Student: The surface this nanobody covers is a hydrophobic helical patch bordered by polar and charged residues. It belongs to a polyhydroxyalkanoic acid synthase from unclassified Xanthomonadales.

The target sequence is: MATWTVSRSSNRPGGFWHDRRVRSQTGTTMSQISIIRKHDKSMKAAKSAVNKVAAAIAKKFSVEHQWEDNILHFSRSGVDGHIALSQGQVEVHVKLGFLLMFIREPVATEIERVLDKEFG

The starting binder is: QVQLVESGGGLVQAGGSLRLSCAASGRTFSDLNFGWFRQAPGKERDIVAAIRARDGRTYYADSVKGRFTISRDNAKNTVYLQMNSLKPEDTAVYYCNAAGIDSGTGRLIISWGQGTQVTVSS

Modelled complex:
């Protein structure tokens, strides 16, 4: 079953970032993607899988990326995100610039596809 | 692989009008969403107006709604920002931004123009 656990801003109290360019009222955060998946890999195998996810994201979205401990950060103009890896869980969080809200769903779908490919 | 060139900026008195143009080169104009952003000295770059590729739906910042109009001309590969009833607070560098998925390659395209200065004197 390829079901994603998504922590989404549409139902979340105002506890995370808002893009000022879309602020019409509290809680409008259409610029954020959050994807969480459990895994049963060793940390070594999980890091290898994250490296493959990062390479695919970098190829598709032209982001630069680097590890800091167990968090892989990636960014470019208009895209800022990270992949947080822990025992049994991987999380992907992305903030998108205003104009990218129009393509948020295709972007999220592609990230989910690549994450599913590597974590399964 | 989209290049954006803005033009039409300049000096204008308050109450006046300007039309900015953003000429796009490259093969994916119709796939791209466009936005006009502006940045005043010492401030962050903020969205002014945007137009969605799929259906032409538009968005305007509250500060410009009713005064500015974004439009696109697919035949000329150009996006416009008609700015009416200009105020000194509209003084900024205006940037064109394009973002979309290239339907041929599936790659994310994000491109910015170099900016064009708009100065509104009181």
């Amino acid at each position: 079953m390829a079901t994603w656990t998504v922590s989404r801003s549409s139902n979340r109290p105002g506890g995370f970032w808002h893009d000022r360019r879309v602020r019409s009222q509290t809680g409008t955060t259409m610029s954020q993607i959050s994807i969480i998946r459990k895994h049963d890999k060793s940390m070594k195998a999980a890091k290898s899988a994250v490296n493959k996810v990062a390479a695919a994201i970098a190829k598709k979205f032209s982001v630069e990326h680097q590890w800091e401990d167990n968090i892989l950060h990636f960014s470019r103009s208009g895209v800022d995100g990270h992949i947080a890896l822990s025992q049994g869980q991987v999380e992907v969080h992305v903030k998108l610039g205003f104009l990218l809200m129009f393509i948020r769903e295709p972007v999220a779908t592609e990230i989910e596809r690549v994450l599913d490919k590597e974590f399964g | 692989q989209v290049q954006l060139v803005e033009s039409g900026g300049g000096l204008v008195q308050a109450g006046g009008s300007l039309r900015l143009s953003c000429a796009a080169s490259g093969r994916t104009f119709s796939d791209l969403n466009f936005g006009w952003f502006r940045q005043a000295p010492g401030k962050e770059r903020d969205i002014v107006a945007a137009i969605r590729a799929r259906d032409g739906r538009t968005y305007y910042a509250d500060s410009v709604k009713g005064r500015f109009t974004i439009s696109r001309d697919n035949a000329k590969n150009t996006v416009y920002l008609q700015m009416n009833s200009l105020k000194p607070e509209d003084t900024a560098v205006y940037y064109c931004n394009a973002a979309g998925i290239d339907s041929g390659t599936g790659r994310l395209i994000i491109s910015w123009g170099q900016g064009t200065q708009v100065t509104v004197s009181s």

Tutor: All structures and binding effects here are computed predictions, not experimental measurements. Numbering is sequential along each chain and follows no antibody scheme.

Student: Round 1 combines A50P, I101L and R107L. Binder A50 in CDR2 rests on target F102. In CDR3, I101 touches target I103 and R107 hydrogen-bonds to the backbone of target K59. Is this an upgrade?

Tutor: No, more of a predicted sidegrade, so the start remains the current lead. P50 touches target F98 and F102, L101 keeps target I103, and L107 leans on target K60. The added packing may just offset the lost hydrogen bond and binder Y59 leaving target F98.

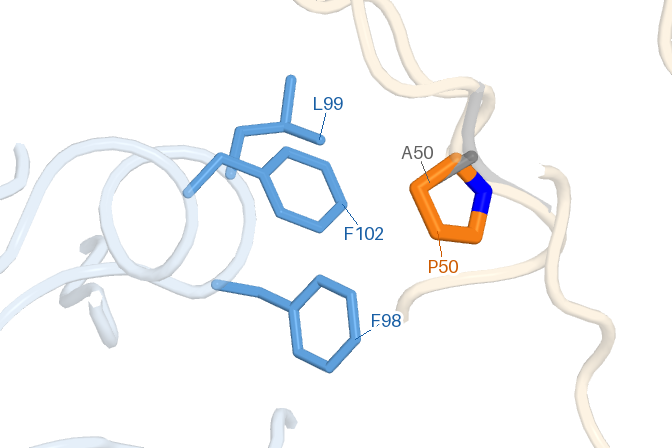
A50P near target F98, L99 and F102, with the old binder overlaid on the new pose; old side chains are gray, new ones orange and target residues blue. Here and below, any dashes link polar atoms that lie close in one sampled model; the text goes by what most predictions agree on, which may be fewer bonds.

Student: Binder R52 in CDR2 lies against target F102. Would you expect R52L to help engagement?

Tutor: No, modelled engagement seems unaffected, and the change is dropped. Leucine still meets target F102, suggesting that this contact needs no positive charge.

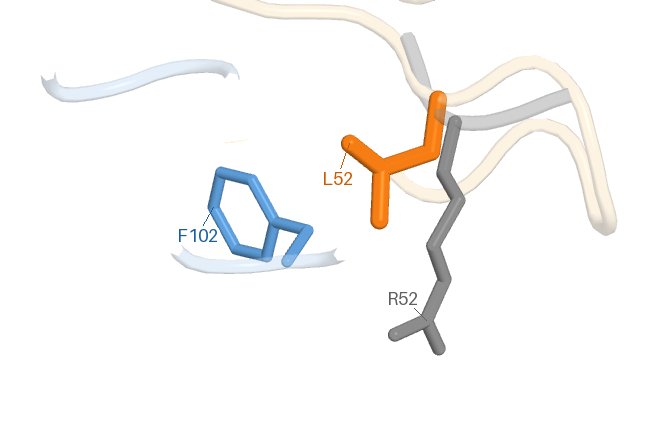
R52L beside target F102.

Student: Binder L108 in CDR3 pairs backbones with target K60 and touches target F61. Is the L108R variant stronger or weaker than the current lead?

Tutor: Far weaker, by prediction, and no reliable pose emerges. A charged side chain probably fits poorly where leucine covered an aromatic ring.

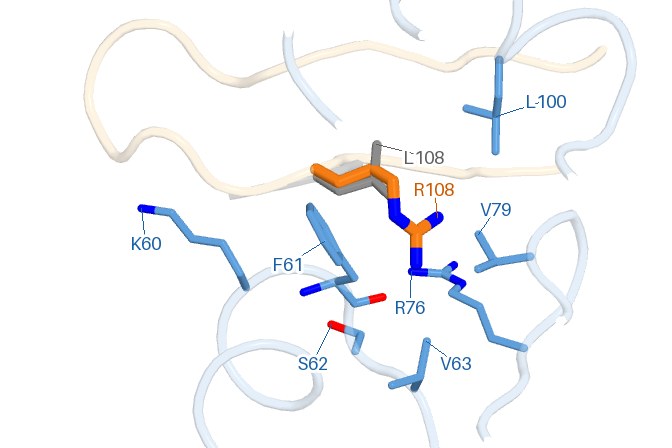
L108R overlaid on the earlier pose, among target K60, F61, R76 and L100.

Student: Binder I110 in CDR3 contacts target R76 and L100, and its backbone bonds to that arginine. Is binding preserved, improved or reduced following I110D?

Tutor: Improved, in the model, making this the current lead. Aspartate hydrogen-bonds to target S77 and the backbone of target G78. As the pose shifts, binder L108 trades its backbone bond with target K60 for one with target R76, and binder N33 bonds to the backbone of target L99. A short polar group seems to suit the target's loop.

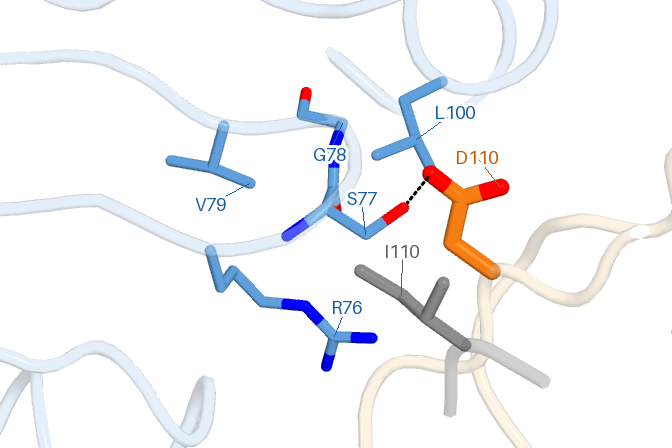
I110D near target R76, S77, G78 and L100.

Student: Binder G35 in CDR1 only grazes target L99. How do you evaluate G35I: better, worse or equivalent?

Tutor: A much worse predicted binder, with no dependable pose. Having no side chain, glycine may leave room for target L99 that isoleucine would fill.

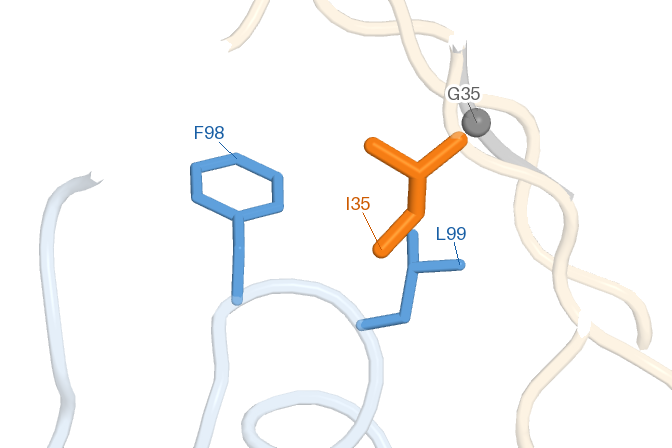
G35I overlaid on the earlier pose, near target F98 and L99.

Student: Binder I101 sits against target I103. Does the I101F variant bind more tightly than the current lead?

Tutor: Yes, it is predicted to, and I101F is carried forward with I110D. The ring spans target K60, F61, I103 and V107, while binder L108 regains its backbone pairing with target K60, though N33 loses its bond. The broader side chain probably fills a hydrophobic space between the target's helices.

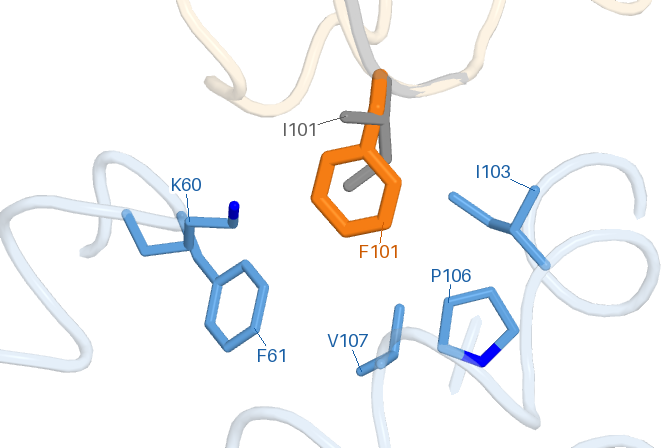
I101F among target K60, F61, I103 and V107, with the old binder overlaid on the new pose.

Student: Round 7 combines Y59F, F101W and D110T. Binder Y59 in CDR2 touches target F98, F101 lies between the helices, and D110 engages target R76, S77 and G78. Is this an upgrade?

Tutor: No, a large predicted downgrade. F59 moves to target F102, and W101 keeps the ring's contacts and adds target E110, but T110 hardly reaches the loop. Losing those hydrogen bonds is a plausible cause, although no single change can be blamed.

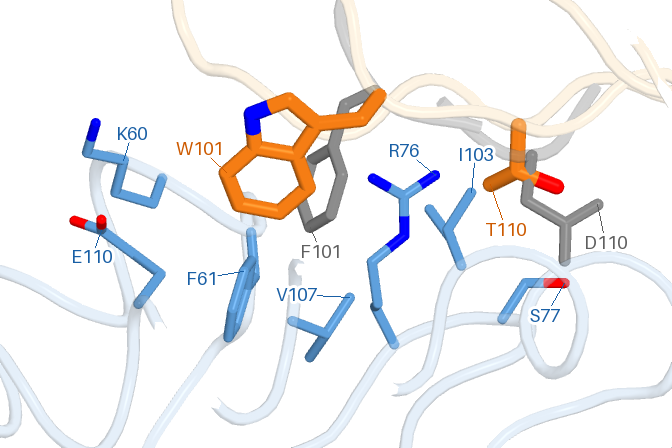
F101W and D110T near target F61, R76, S77 and E110, with the old binder overlaid on the new pose.

Student: In CDR3, binder G100 skims target L100 and I103, S103 has no steady partner, and I109 brushes target R76 and L100. Would you expect G100D, S103N and I109V together to help?

Tutor: No, predicted engagement is about the same, so the current lead stays. The new side chains make little contact. Binder F101 slides from target K60 and F61 toward target P106 and E110, and binder T105 gains a backbone bond to target K60. Gains and losses may cancel.

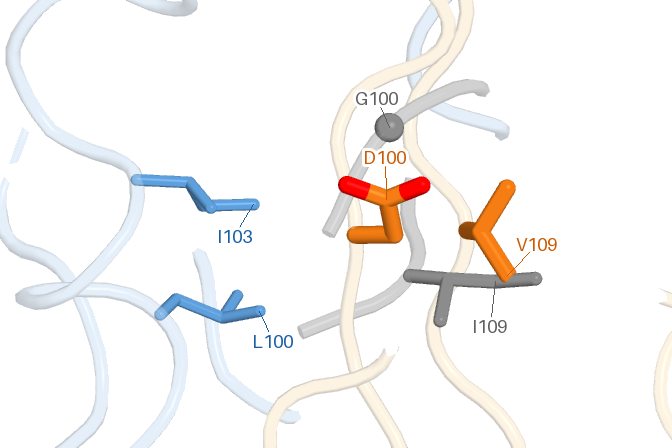
G100D and I109V with target L100 and I103.

Student: Round 9 is G35V, at the binder glycine grazing target L99. Stronger or weaker?

Tutor: Much weaker in the prediction, without a trustworthy pose. Even valine, smaller than isoleucine, seems too bulky here.

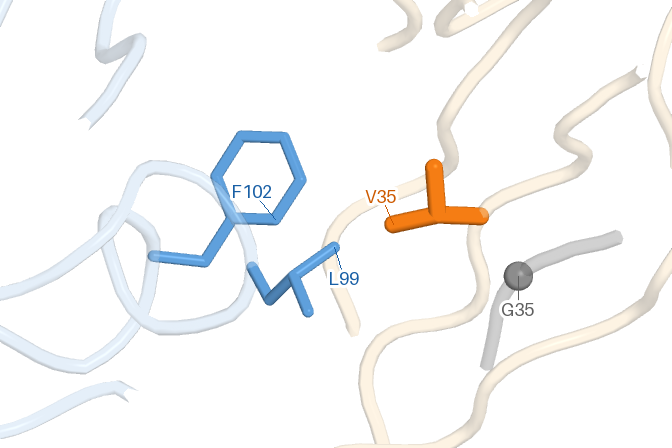
G35V near target L99 and F102.

Student: Binder A50 rests on target F102. Is binding preserved, improved or reduced following A50K?

Tutor: Predicted binding is sharply reduced, and the model finds no convincing pose. Proline was tolerated alongside other changes, so lysine's length or charge is the likely problem on this greasy surface.

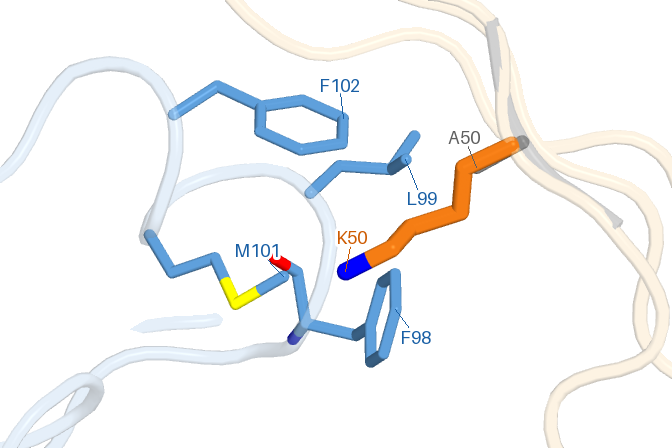
A50K overlaid on the earlier pose, near target F98, L99, M101 and F102.

Student: Binder R52 touches target F102, G100 skims target L100 and I103, and F101 spans target K60, F61, I103 and V107. Evaluate R52F, G100W and F101M together: better, worse or equivalent?

Tutor: A far worse binder, as computed. F52 covers target L99 and F102, but binder N33 and A50 lose the latter. W100 makes little contact, and M101 exchanges target K60 for P106. Added bulk or the missing ring at binder position 101 could be responsible; this round cannot separate them.

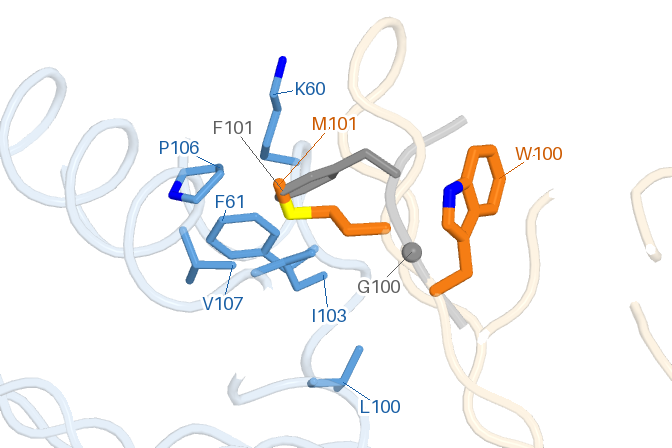
F101M and G100W near target F61, L100, I103 and P106.

Student: Round 12 combines R52L, S103N and I109V. Binder R52 lies on target F102, S103 lacks a steady contact, and I109 brushes target R76 and L100. Does this variant bind more tightly?

Tutor: Yes, more tightly in the model, and all three changes join the current lead. Their own contacts are much as before. Binder N33 regains its bond to the backbone of target L99, while N33 and A50 leave target F102 and binder D110 loses target G78. These contacts do not clearly explain the gain. Each change appeared earlier in a neutral round, so none earns individual credit.

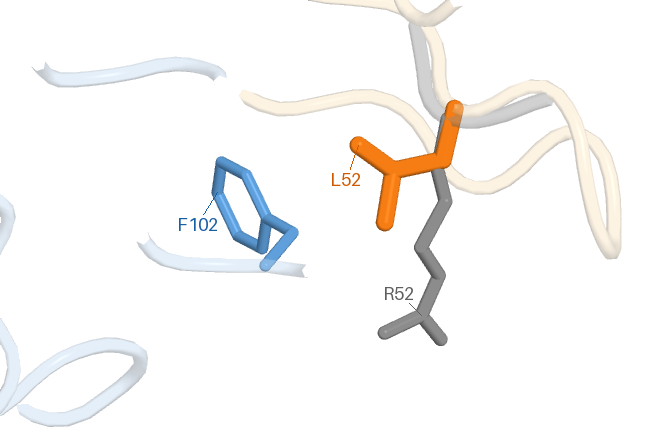
R52L beside target F102, with the old binder overlaid on the new pose.

Student: Binder D110 now hydrogen-bonds to target S77 and, through its backbone, to target R76. Is D110E an upgrade?

Tutor: No, a predicted downgrade. Glutamate keeps those bonds and adds a salt bridge to target R76. However, binder N33 loses its hold on target L99, and L108 its backbone bond to target R76. The longer side chain may nudge the binder out of place, costing more than the salt bridge returns.

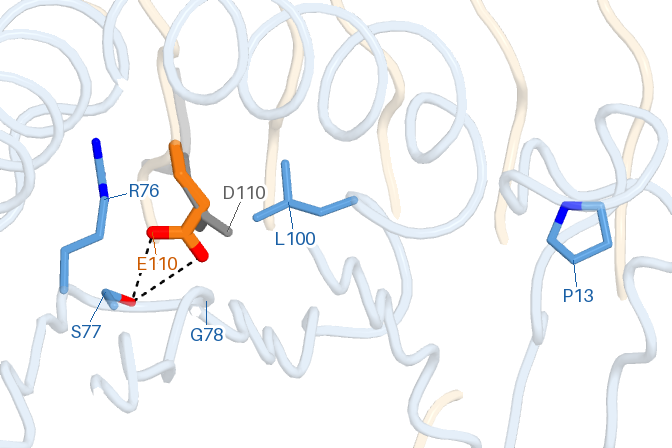
D110E near target R76, S77 and G78.

Student: Binder R107 lightly touches target K59, K60 and S62; L108 engages target K60, F61, R76 and L100; and D110 holds target R76 and S77. Would you expect R107Y, L108I and D110F to help?

Tutor: No, they are expected to hinder engagement severely. Y107 lies on target K59 and K60, I108 gains target V107 but loses target R76 and L100, and F110 covers the loop without bonding to target S77. Binder F37 also leaves target F98. The new packing apparently cannot replace what is lost, though the blame is hard to divide.

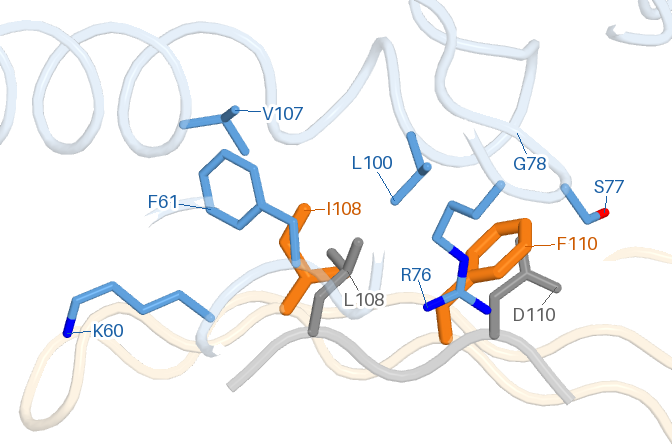
L108I and D110F among target F61, R76, S77, L100 and V107.

Student: Binder N33 in CDR1 touches target L99 and hydrogen-bonds to its backbone. Is the N33V variant stronger or weaker?

Tutor: Weaker, by prediction. Valine contacts target L99 and F102, and other contacts appear elsewhere, but its side chain cannot hydrogen-bond. That suggests a polar group earns its place on a hydrophobic patch when it can reach the backbone.

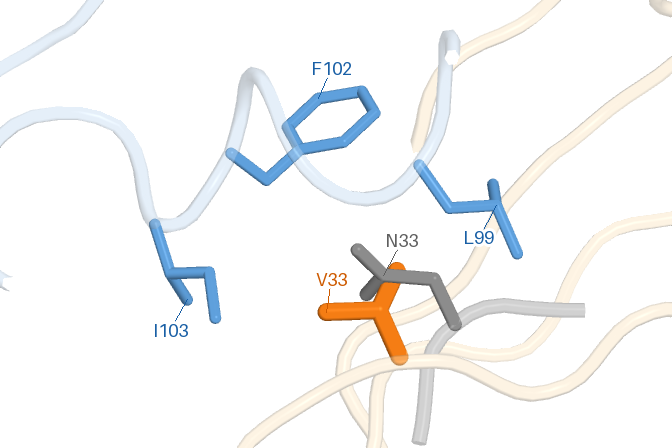
N33V near target L99, F102 and I103.

Student: Round 16 is D110F alone, replacing the binder aspartate that holds target R76 and S77. Is binding preserved, improved or reduced?

Tutor: Reduced, in the model. The backbone bond survives and the ring meets target S77, G78 and L100, but the hydrogen bond to target S77 disappears, as does binder N33's to target L99. As with the original isoleucine, hydrophobic packing seems to serve less well here than aspartate's bonding.

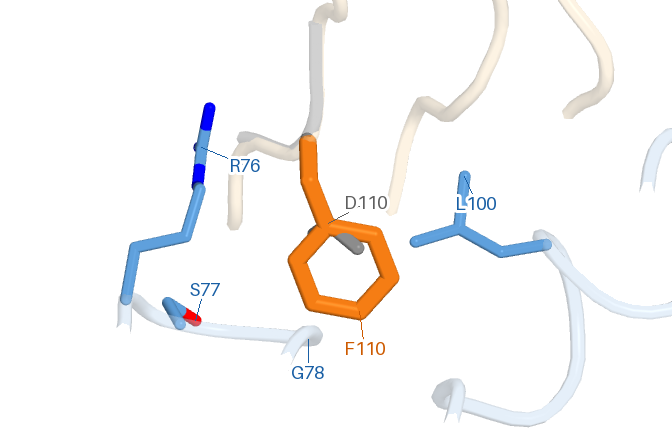
D110F near target R76, S77, G78 and L100, with the old binder overlaid on the new pose.

Student: Binder G35 still just grazes target L99. Evaluate G35L: better, worse or equivalent?

Tutor: Far worse as predicted, with no reliable pose. Leucine fares like isoleucine and valine, which points to a lack of room rather than to branching near the backbone.

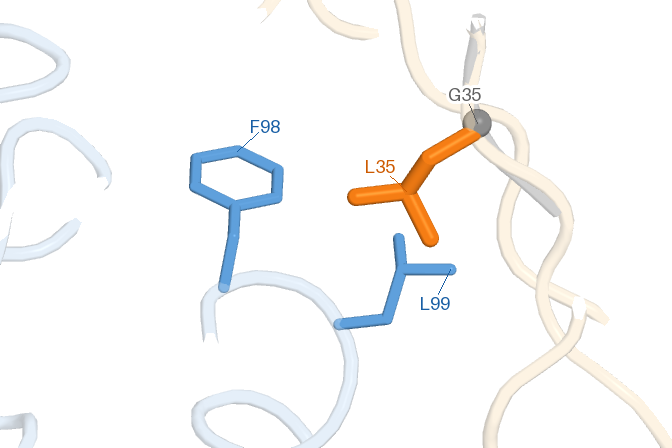
G35L overlaid on the earlier pose, near target F98 and L99.

Student: Which design comes out best overall?

Tutor: The one from round 12, carrying R52L, I101F, S103N, I109V and I110D. It is predicted to bind far better than the start, with a confidently modelled interface.

Its sequence is: QVQLVESGGGLVQAGGSLRLSCAASGRTFSDLNFGWFRQAPGKERDIVAAILARDGRTYYADSVKGRFTISRDNAKNTVYLQMNSLKPEDTAVYYCNAAGFDNGTGRLVDSWGQGTQVTVSS

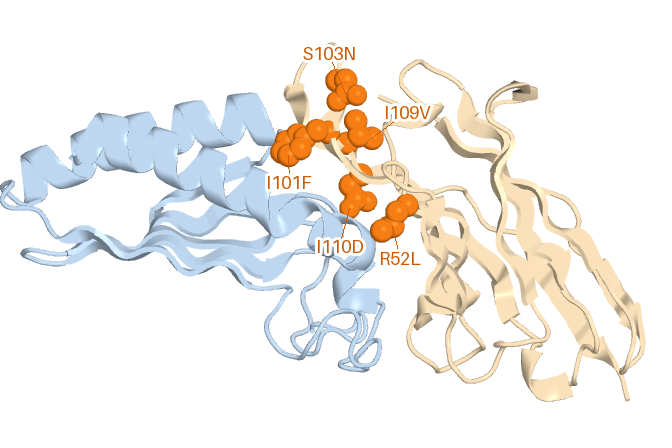
The final complex, with the target pale blue, the binder pale orange and side chains that differ from the start as orange spheres.

Student: What does this target want from a binder?

Tutor: The predictions favor hydrophobic cover for the helices, with well-placed hydrogen bonds around it. In the binder's CDR3, that means phenylalanine at 101 against target F61, I103 and V107; leucine at 108 on target F61 and L100, its backbone bonded to target K60 and R76; and a short aspartate at 110 bonding to target S77. They also favor asparagine at binder position 33, for the backbone of target L99. Binder F37, I47, L52, Y59, N97 and A99 cover the patch formed by target F98, L99, L100 and F102.

They argue against bulk in place of binder G35, long positive side chains at 50 or 108, and glutamate or hydrophobic residues at 110. Extra contacts, even a salt bridge, may not pay when they disturb the bonds already there.